Side-chain replacements in a minibinder against an FeS cluster biogenesis domain-containing protein

The binder covered a largely hydrophobic surface of its target, an FeS cluster biogenesis domain-containing protein. There, strands bearing valine and phenylalanine lay beside a glycine-rich loop and a helical stretch carrying tryptophan and aspartates. All structures and effects described here were computed from models of the interface, and none was measured.

Target sequence: MNIHVSKQAASFYKREMELPAGAILRLYVRVGGVGSGGFSVGIMREEELNNRYYIESGSLYFTVSEDDFWYLDGMTIDYDADLEMIVFQQPRFADLHHPLET

Starting binder, a helical protein of 93 residues: SFEEMGEELLKQLKGAPILEAALKLIKFAQANPDPSPEVLNALKKVAEMLSNRPTLQRVIEYYVELMEKGDYEEARKFLETFLKIVEAAKKSQ

Predicted structure:
């Protein structure tokens, strides 16, 4: 299990969600919703580090539950300055970028 | 019969690693492409018994929601996407 969150992406989350240093964000598999074939990355703030896996980026902690490893392993979370948005990249699944590509 | 169908599916999913459970669920849905209300209710009961497996529980719930709403094309696309993700995840093991 390994994910990457760029410092630019972490800075975006910290600013947009008004997070203090040391805040904890859990990444999870979201089921249902628009534009992903039914699957996407969800993010939510947690008050404690309850999962064994986490990384630190830009003064934030990003954690993933073992139940979500199958989807999130290998994920890169970056910030596209031209589009001013978070970009998720998963080389293992073509549908994360566009459901009908590759 | 429908109660037995749900019990058999739950038995196959319970305790199985997430990727194996996902494939069994996909095969079940493919074998029941036009499920009766009774089959959908059996799936709801299976989901209720999977509270310790929230991703798998939510996948079943979402599929049933689509089928009950008559969103059959969206349900088919959901299963196709799920299968593609599961196959890709297995290759990375």
């Amino acid at each position: 299990m390994n994910i990457h969150v760029s410092k630019q992406a972490a800075s975006f989350y910290k600013r947009e969600m008004e997070l203090p240093a040391g805040a904890i964000l859990r990444l999870y598999v979201r089921v249902g919703g628009v534009g992903s074939g039914g699957f996407s990355v969800g993010i939510m703030r947690e008050e404690e580090l309850n999962n064994r896996y986490y990384i630190e980026s830009g003064s934030l902690y990003f954690t993933v539950s073992e139940d979500d490893f199958w989807y999130l392993d290998g994920m890169t979370i970056d910030y596209d300055a031209d589009l001013e948005m978070i970009v998720f990249q998963q080389p293992r699944f073509a549908d994360l970028h566009h459901p009908l590509e590759t | 019969s429908f109660e037995e169908m749900g019990e058999e599916l739950l038995k196959q999913l319970k305790g199985a690693p997430i990727l194996e459970a996902a494939l069994k669920l996909i095969k079940f849905a493919q074998a029941n492409p036009d499920p009766s209300p009774e089959v959908l209710n059996a799936l709801k009961k299976v989901a209720e018994m999977l509270s310790n497996r929230p991703t798998l529980q939510r996948v079943i719930e979402y599929y049933v929601e689509l089928m009950e709403k008559g969103d059959y094309e969206e349900a088919r696309k959901f299963l196709e996407t799920f299968l593609k993700i599961v196959e890709a995840a297995k290759k990375s093991q």

At the start, binder helix 4 lay against target V31 and G32 and hydrogen-bonded to target D68. Helix 5 covered target V31, F39 and W70 and reached target R92, while helix 2 also touched target W70. Each variant was made from, and compared with, the working design, meaning the best design up to that point. Residues below belong to the binder unless marked as the target's.

T55H replaced a helix 4 threonine that hydrogen-bonded to target D68. It was predicted to be strongly deleterious and was dropped. The variant could not be placed reliably on the target, perhaps because an imidazole ring is too bulky for a site that had held a small hydroxyl side chain.

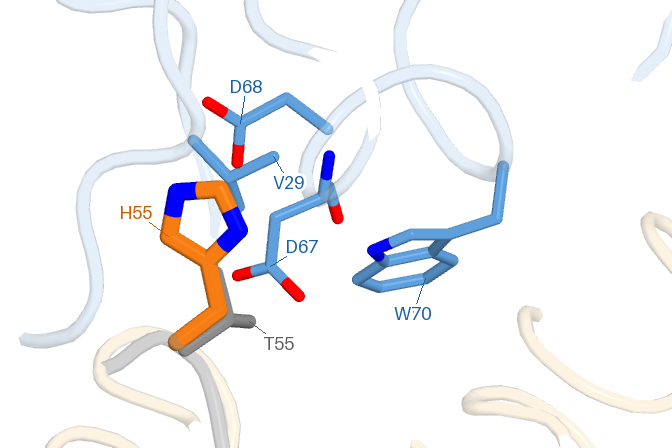
T55H laid onto the earlier design's pose, with the old side chain gray, the new one orange, and target V29, D67, D68 and W70 blue. Only one of the repeated predictions is pictured each time, with dashes for its possible hydrogen bonds; the text counts only contacts that most of the models share.

R58K+F78V changed a helix 4 arginine resting on target V31 and a helix 5 phenylalanine touching target V31 and F39. The pair was computed to be highly unfavorable. No dependable binding arrangement emerged. Both replacements may have thinned the cover over target V31, but their effects could not be separated.

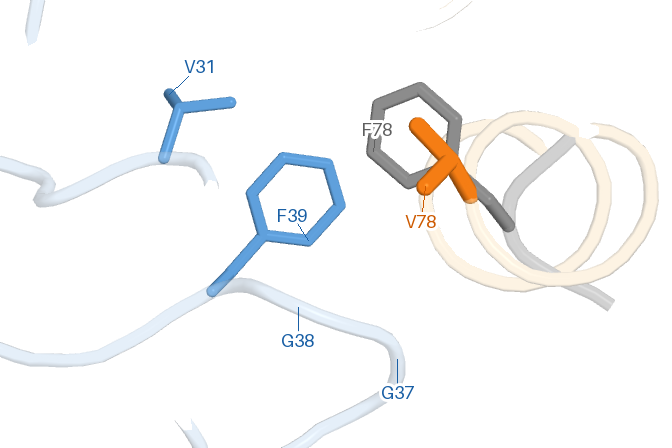
F78V with target V31, G37, G38 and F39.

K84Q altered a helix 5 lysine that had no lasting contact with the target. It was predicted to be strongly beneficial and entered the working design. The glutamine grazed target L96 and H97. A shorter, uncharged side chain may suit this partly hydrophobic edge, although such light contacts hardly explain so large a gain.

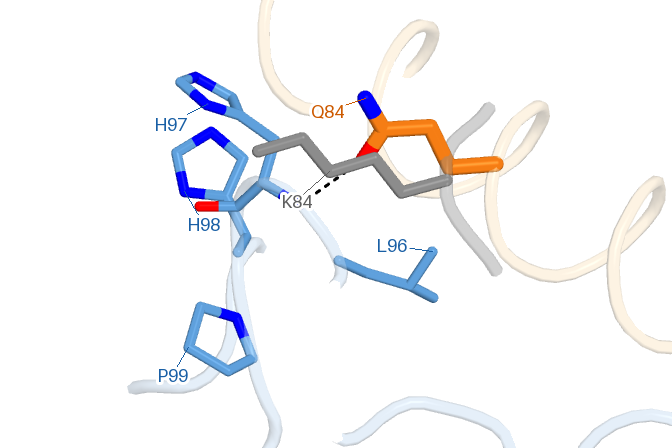
K84Q beside target L96, H97, H98 and P99.

A89L enlarged a helix 5 alanine that sat against target W70. This was predicted to destabilize the complex greatly. The leucine still met target W70 and also reached target R92 and F93, so extra contact brought no benefit. It probably crowded a space better suited to a methyl group.

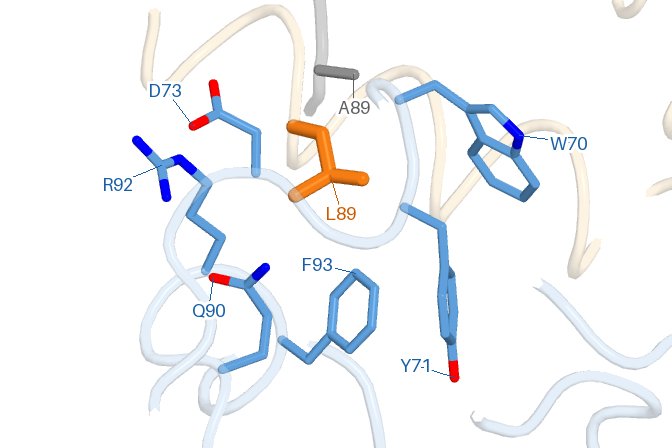
A89L among target W70, Y71, R92 and F93.

F82V replaced the helix 5 ring lying against target F39 and W70. The prediction was that it would be very harmful. Valine kept neither contact and the binder shifted, with Y62 gaining a hydrogen bond to the backbone of target G37 and F78 leaving target G38. The phenylalanine likely held the binder in register by spanning two aromatic residues that valine could not reach.

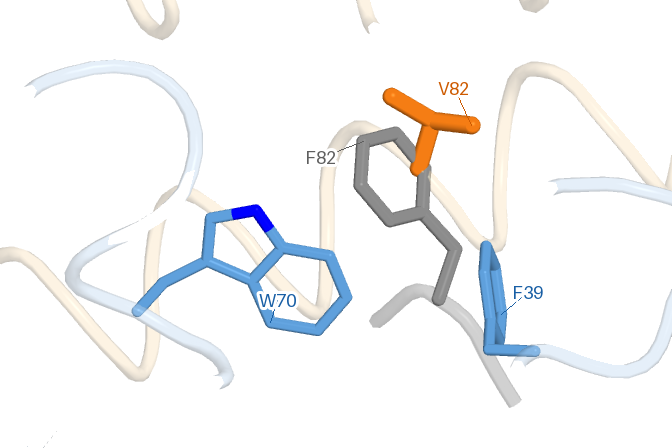
F82V with target F39 and W70.

K14Q+I18M changed a helix 1 lysine without regular target contact and a helix 2 isoleucine touching target D67 and W70. The combination was computed to be favorable, and both replacements joined K84Q in the working design. Q14 stayed off the target, while M18 kept the isoleucine's partners. Flexible methionine may have fitted the tryptophan better, but neither replacement was tested alone.

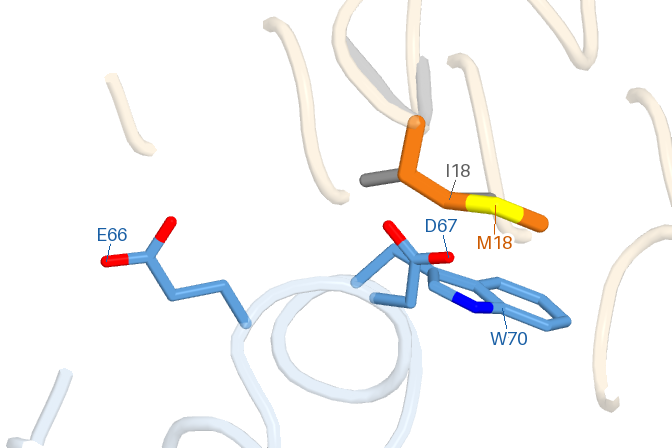
I18M near target E66, D67 and W70.

E8K reversed a charge on helix 1, away from the interface. It was predicted to be neutral and was not kept. The lysine did not engage the target either, which probably explains the tolerance, although A88 lost contact with target F93.

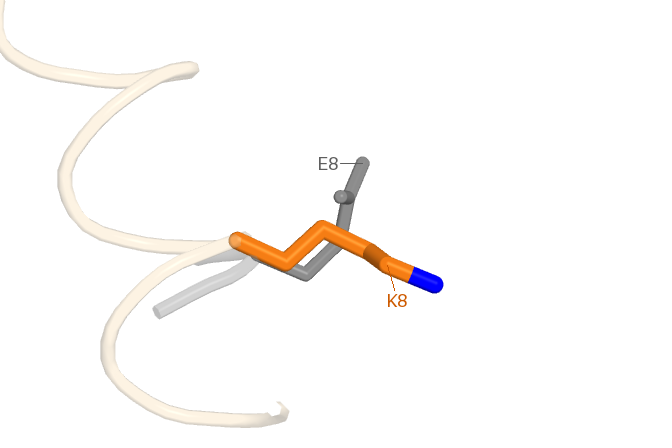
E8K, with no target residue near enough to draw.

N52K+T55S changed a loop asparagine with no persistent target partner and the threonine bonded to target D68. Together they were predicted to be harmless but no improvement, so the working design stood. K52 brushed target D67, and S55 hydrogen-bonded to target D67 and W70 in place of D68. P54 gained contact with target D67 and V59 with target F39, while R53 lost its salt bridge to target D67. These gains and losses may have cancelled.

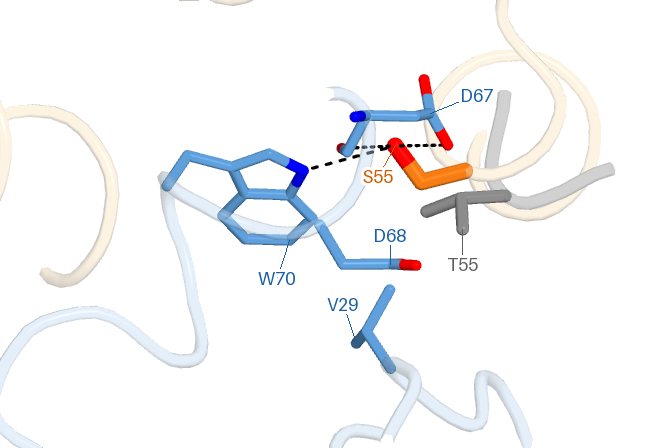
T55S with target V29, D67, D68 and W70.

N52K alone replaced the same unengaged loop asparagine. Its predicted effect was neutral, and it was not carried forward. The lysine formed no lasting contact, suggesting that this side chain mattered little and that T55S had also been roughly neutral.

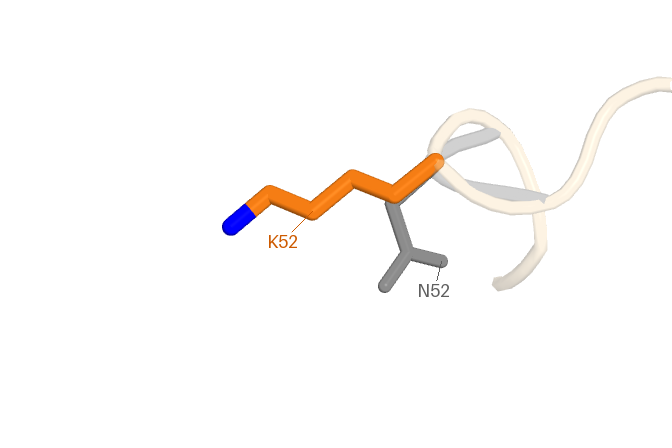
N52K, with no target residue within drawing distance.

P54G+K69S replaced two helix 4 residues, neither in regular contact with the target. The variant was predicted to be severely deleterious. The backbones of G54 and T55 hydrogen-bonded to target D67, and S69 stayed free, but L19 left target W70 and S92 lost its bond to target R92. Glycine may have loosened the start of the helix, though this pair alone could not show which replacement was responsible.

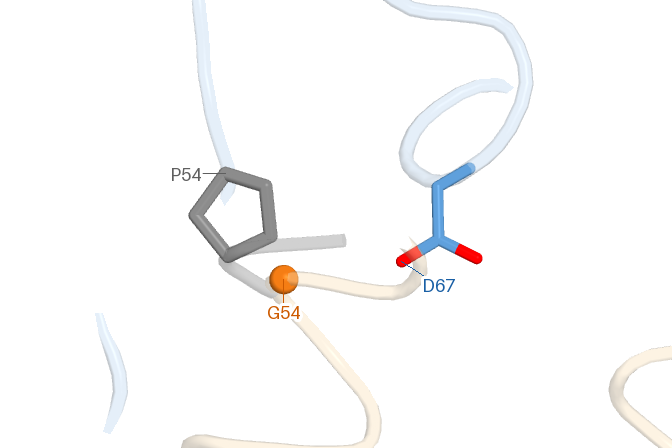
P54G next to target D67.

A22P+T55S changed a helix 2 alanine lacking a target partner, along with the threonine bonded to target D68. The result was computed to be very unfavorable. S55 again bonded to target D67 and W70, P22 made no consistent contact, and A89 came away from target W70. Since T55S had been tolerated earlier, the likelier cause was proline, which lacks the backbone NH needed within a helix.

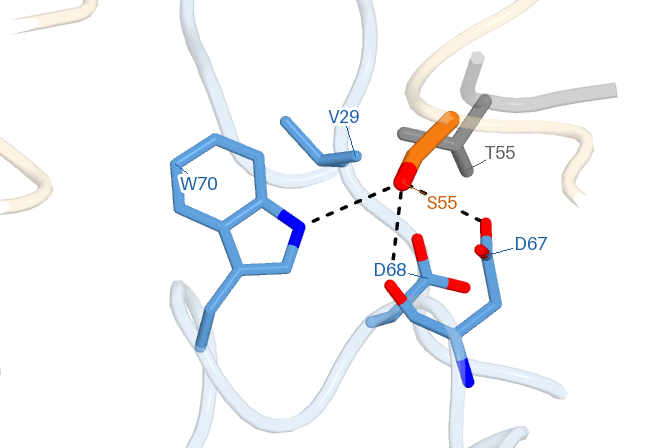
T55S, from A22P+T55S, near target V29, D67, D68 and W70.

P54G by itself removed the helix 4 proline, which had no stable hold on the target. It was predicted to destabilize the complex markedly. Glycine only skimmed target D67, and although T55 gained contact with target W70, M18 left target D67 and V59 left target V31. This replacement was thus enough for a large loss without K69S, plausibly because the rigid proline had positioned its neighbors.

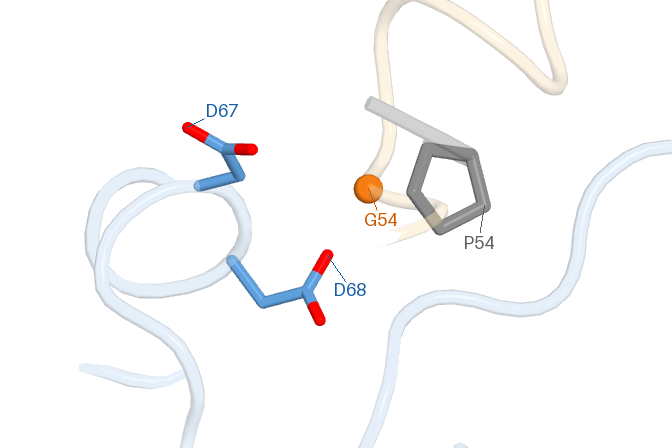
P54G with target D67 and D68.

P54G+R76K paired that replacement with one on helix 5, where the arginine likewise had no regular target contact. This was predicted to be very harmful. G54 again lightly touched target D67, T55 met target W70, and K76 stayed clear. The conservative change to lysine apparently did not make up for the missing proline.

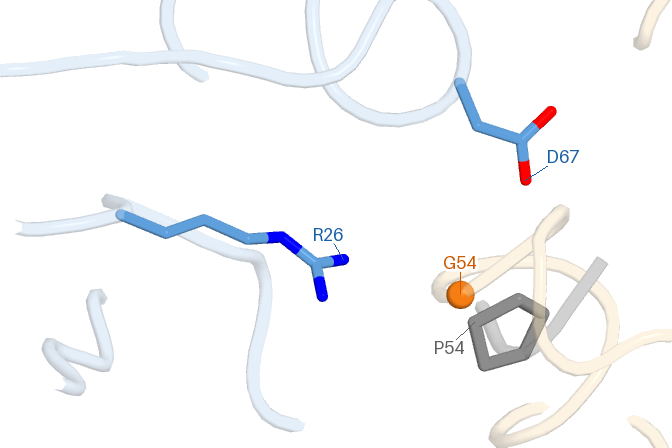
P54G, from P54G+R76K, with target R26 and D67.

F78Q put an amide in place of the ring covering target V31 and F39. It was computed to be strongly unfavorable. The model gave no trustworthy placement of the binder. A polar side chain was probably a poor match for this hydrophobic patch, and loss of the ring could also account for the R58K+F78V result.

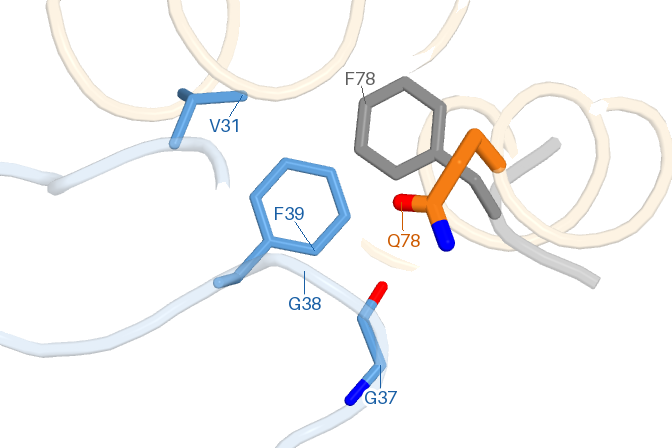
F78Q laid onto the earlier design's pose, with target V31, G37, G38 and F39.

M18H+V86K changed the methionine against target D67 and W70 and a helix 5 valine at the fringe of target W70. The pair was predicted to be highly deleterious. The binder's position became too uncertain to assign contacts. Both replacements brought polar groups toward the tryptophan, and either or both may have spoiled its nonpolar surroundings.

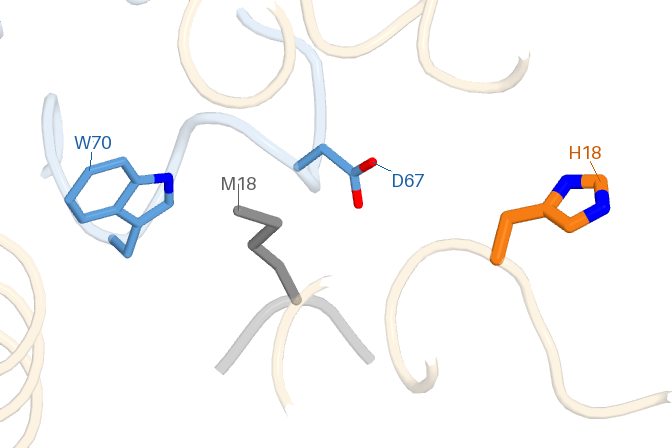
M18H laid onto the earlier design's pose, beside target D67 and W70.

A88W+A89Q enlarged two helix 5 alanines that touched target F93 and W70, respectively. The variant was computed to be unfavorable. W88 made only glancing contact with target R92, while Q89 lay against target F69, W70 and D73 and hydrogen-bonded to the aspartate. Meanwhile L19 left target W70, V59 left target V31, and S92 lost its bond to target R92. As with A89L, added bulk may have disturbed a close fit, though the two replacements were not separated.

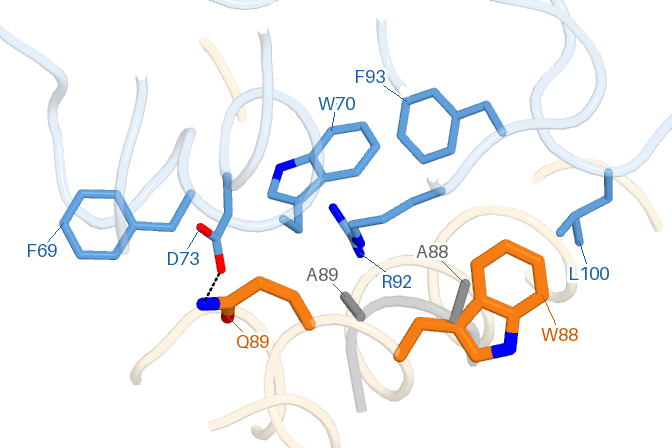
A88W and A89Q among target F69, W70, D73, R92 and F93.

Q30E added a negative charge at a helix 2 position with no sustained target contact. It was predicted to be strongly harmful. The glutamate also stayed off the target, yet L19 lost target W70, R53 and T55 made new contacts with target D67, and T55 reached target V29. Long-range repulsion from the acidic target is possible, but the contacts do not explain the size of the loss.

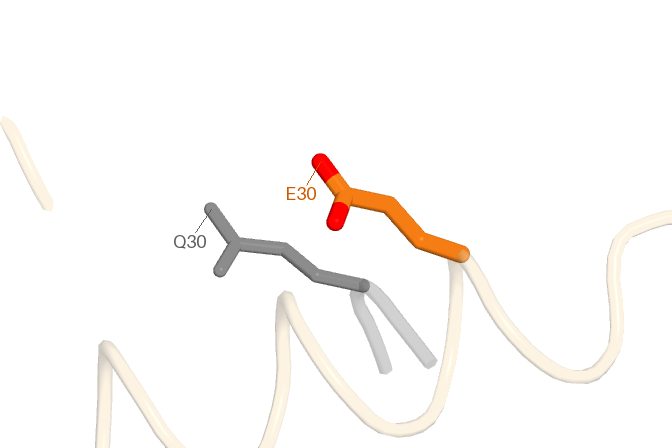
Q30E, with no target residue close enough to show.

The best design overall was K14Q+I18M+K84Q, computed to be far more favorable than the start and to have a confidently modelled interface.

Final sequence: SFEEMGEELLKQLQGAPMLEAALKLIKFAQANPDPSPEVLNALKKVAEMLSNRPTLQRVIEYYVELMEKGDYEEARKFLETFLQIVEAAKKSQ

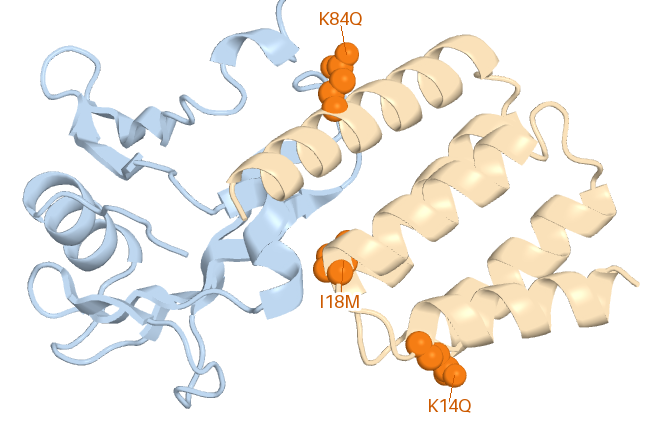
The final complex, with the target pale blue, the binder pale orange, and the side chains from K14Q, I18M and K84Q as orange spheres.

Against this target, the predictions favored a hydrophobic center, with aromatic rings at binder positions 78 and 82 covering target V31, F39 and W70. I85, which was never varied, sat among target F39, W70, Y71, F93 and L96, while R58, V59 and Y62 covered target V31. Around target W70, the preferred design had nonpolar side chains at 18, 19 and 86, with small alanines at 89 and, facing target F93, at 88.

At the rim, the predictions favored glutamine over lysine at 84 and a small hydroxyl side chain at 55, beside target D67 and D68. The best design also held a salt bridge from R53 to target D67 and a hydrogen bond from S92 to target R92, and its Q14 and M18 were supported only as a pair. The models weighed against smaller or polar residues in the center and against bulk at 55 or 89. They also disfavored glycine at 54, glutamate at 30 and probably proline within helix 2, even though the original residues there made no lasting contact with the target.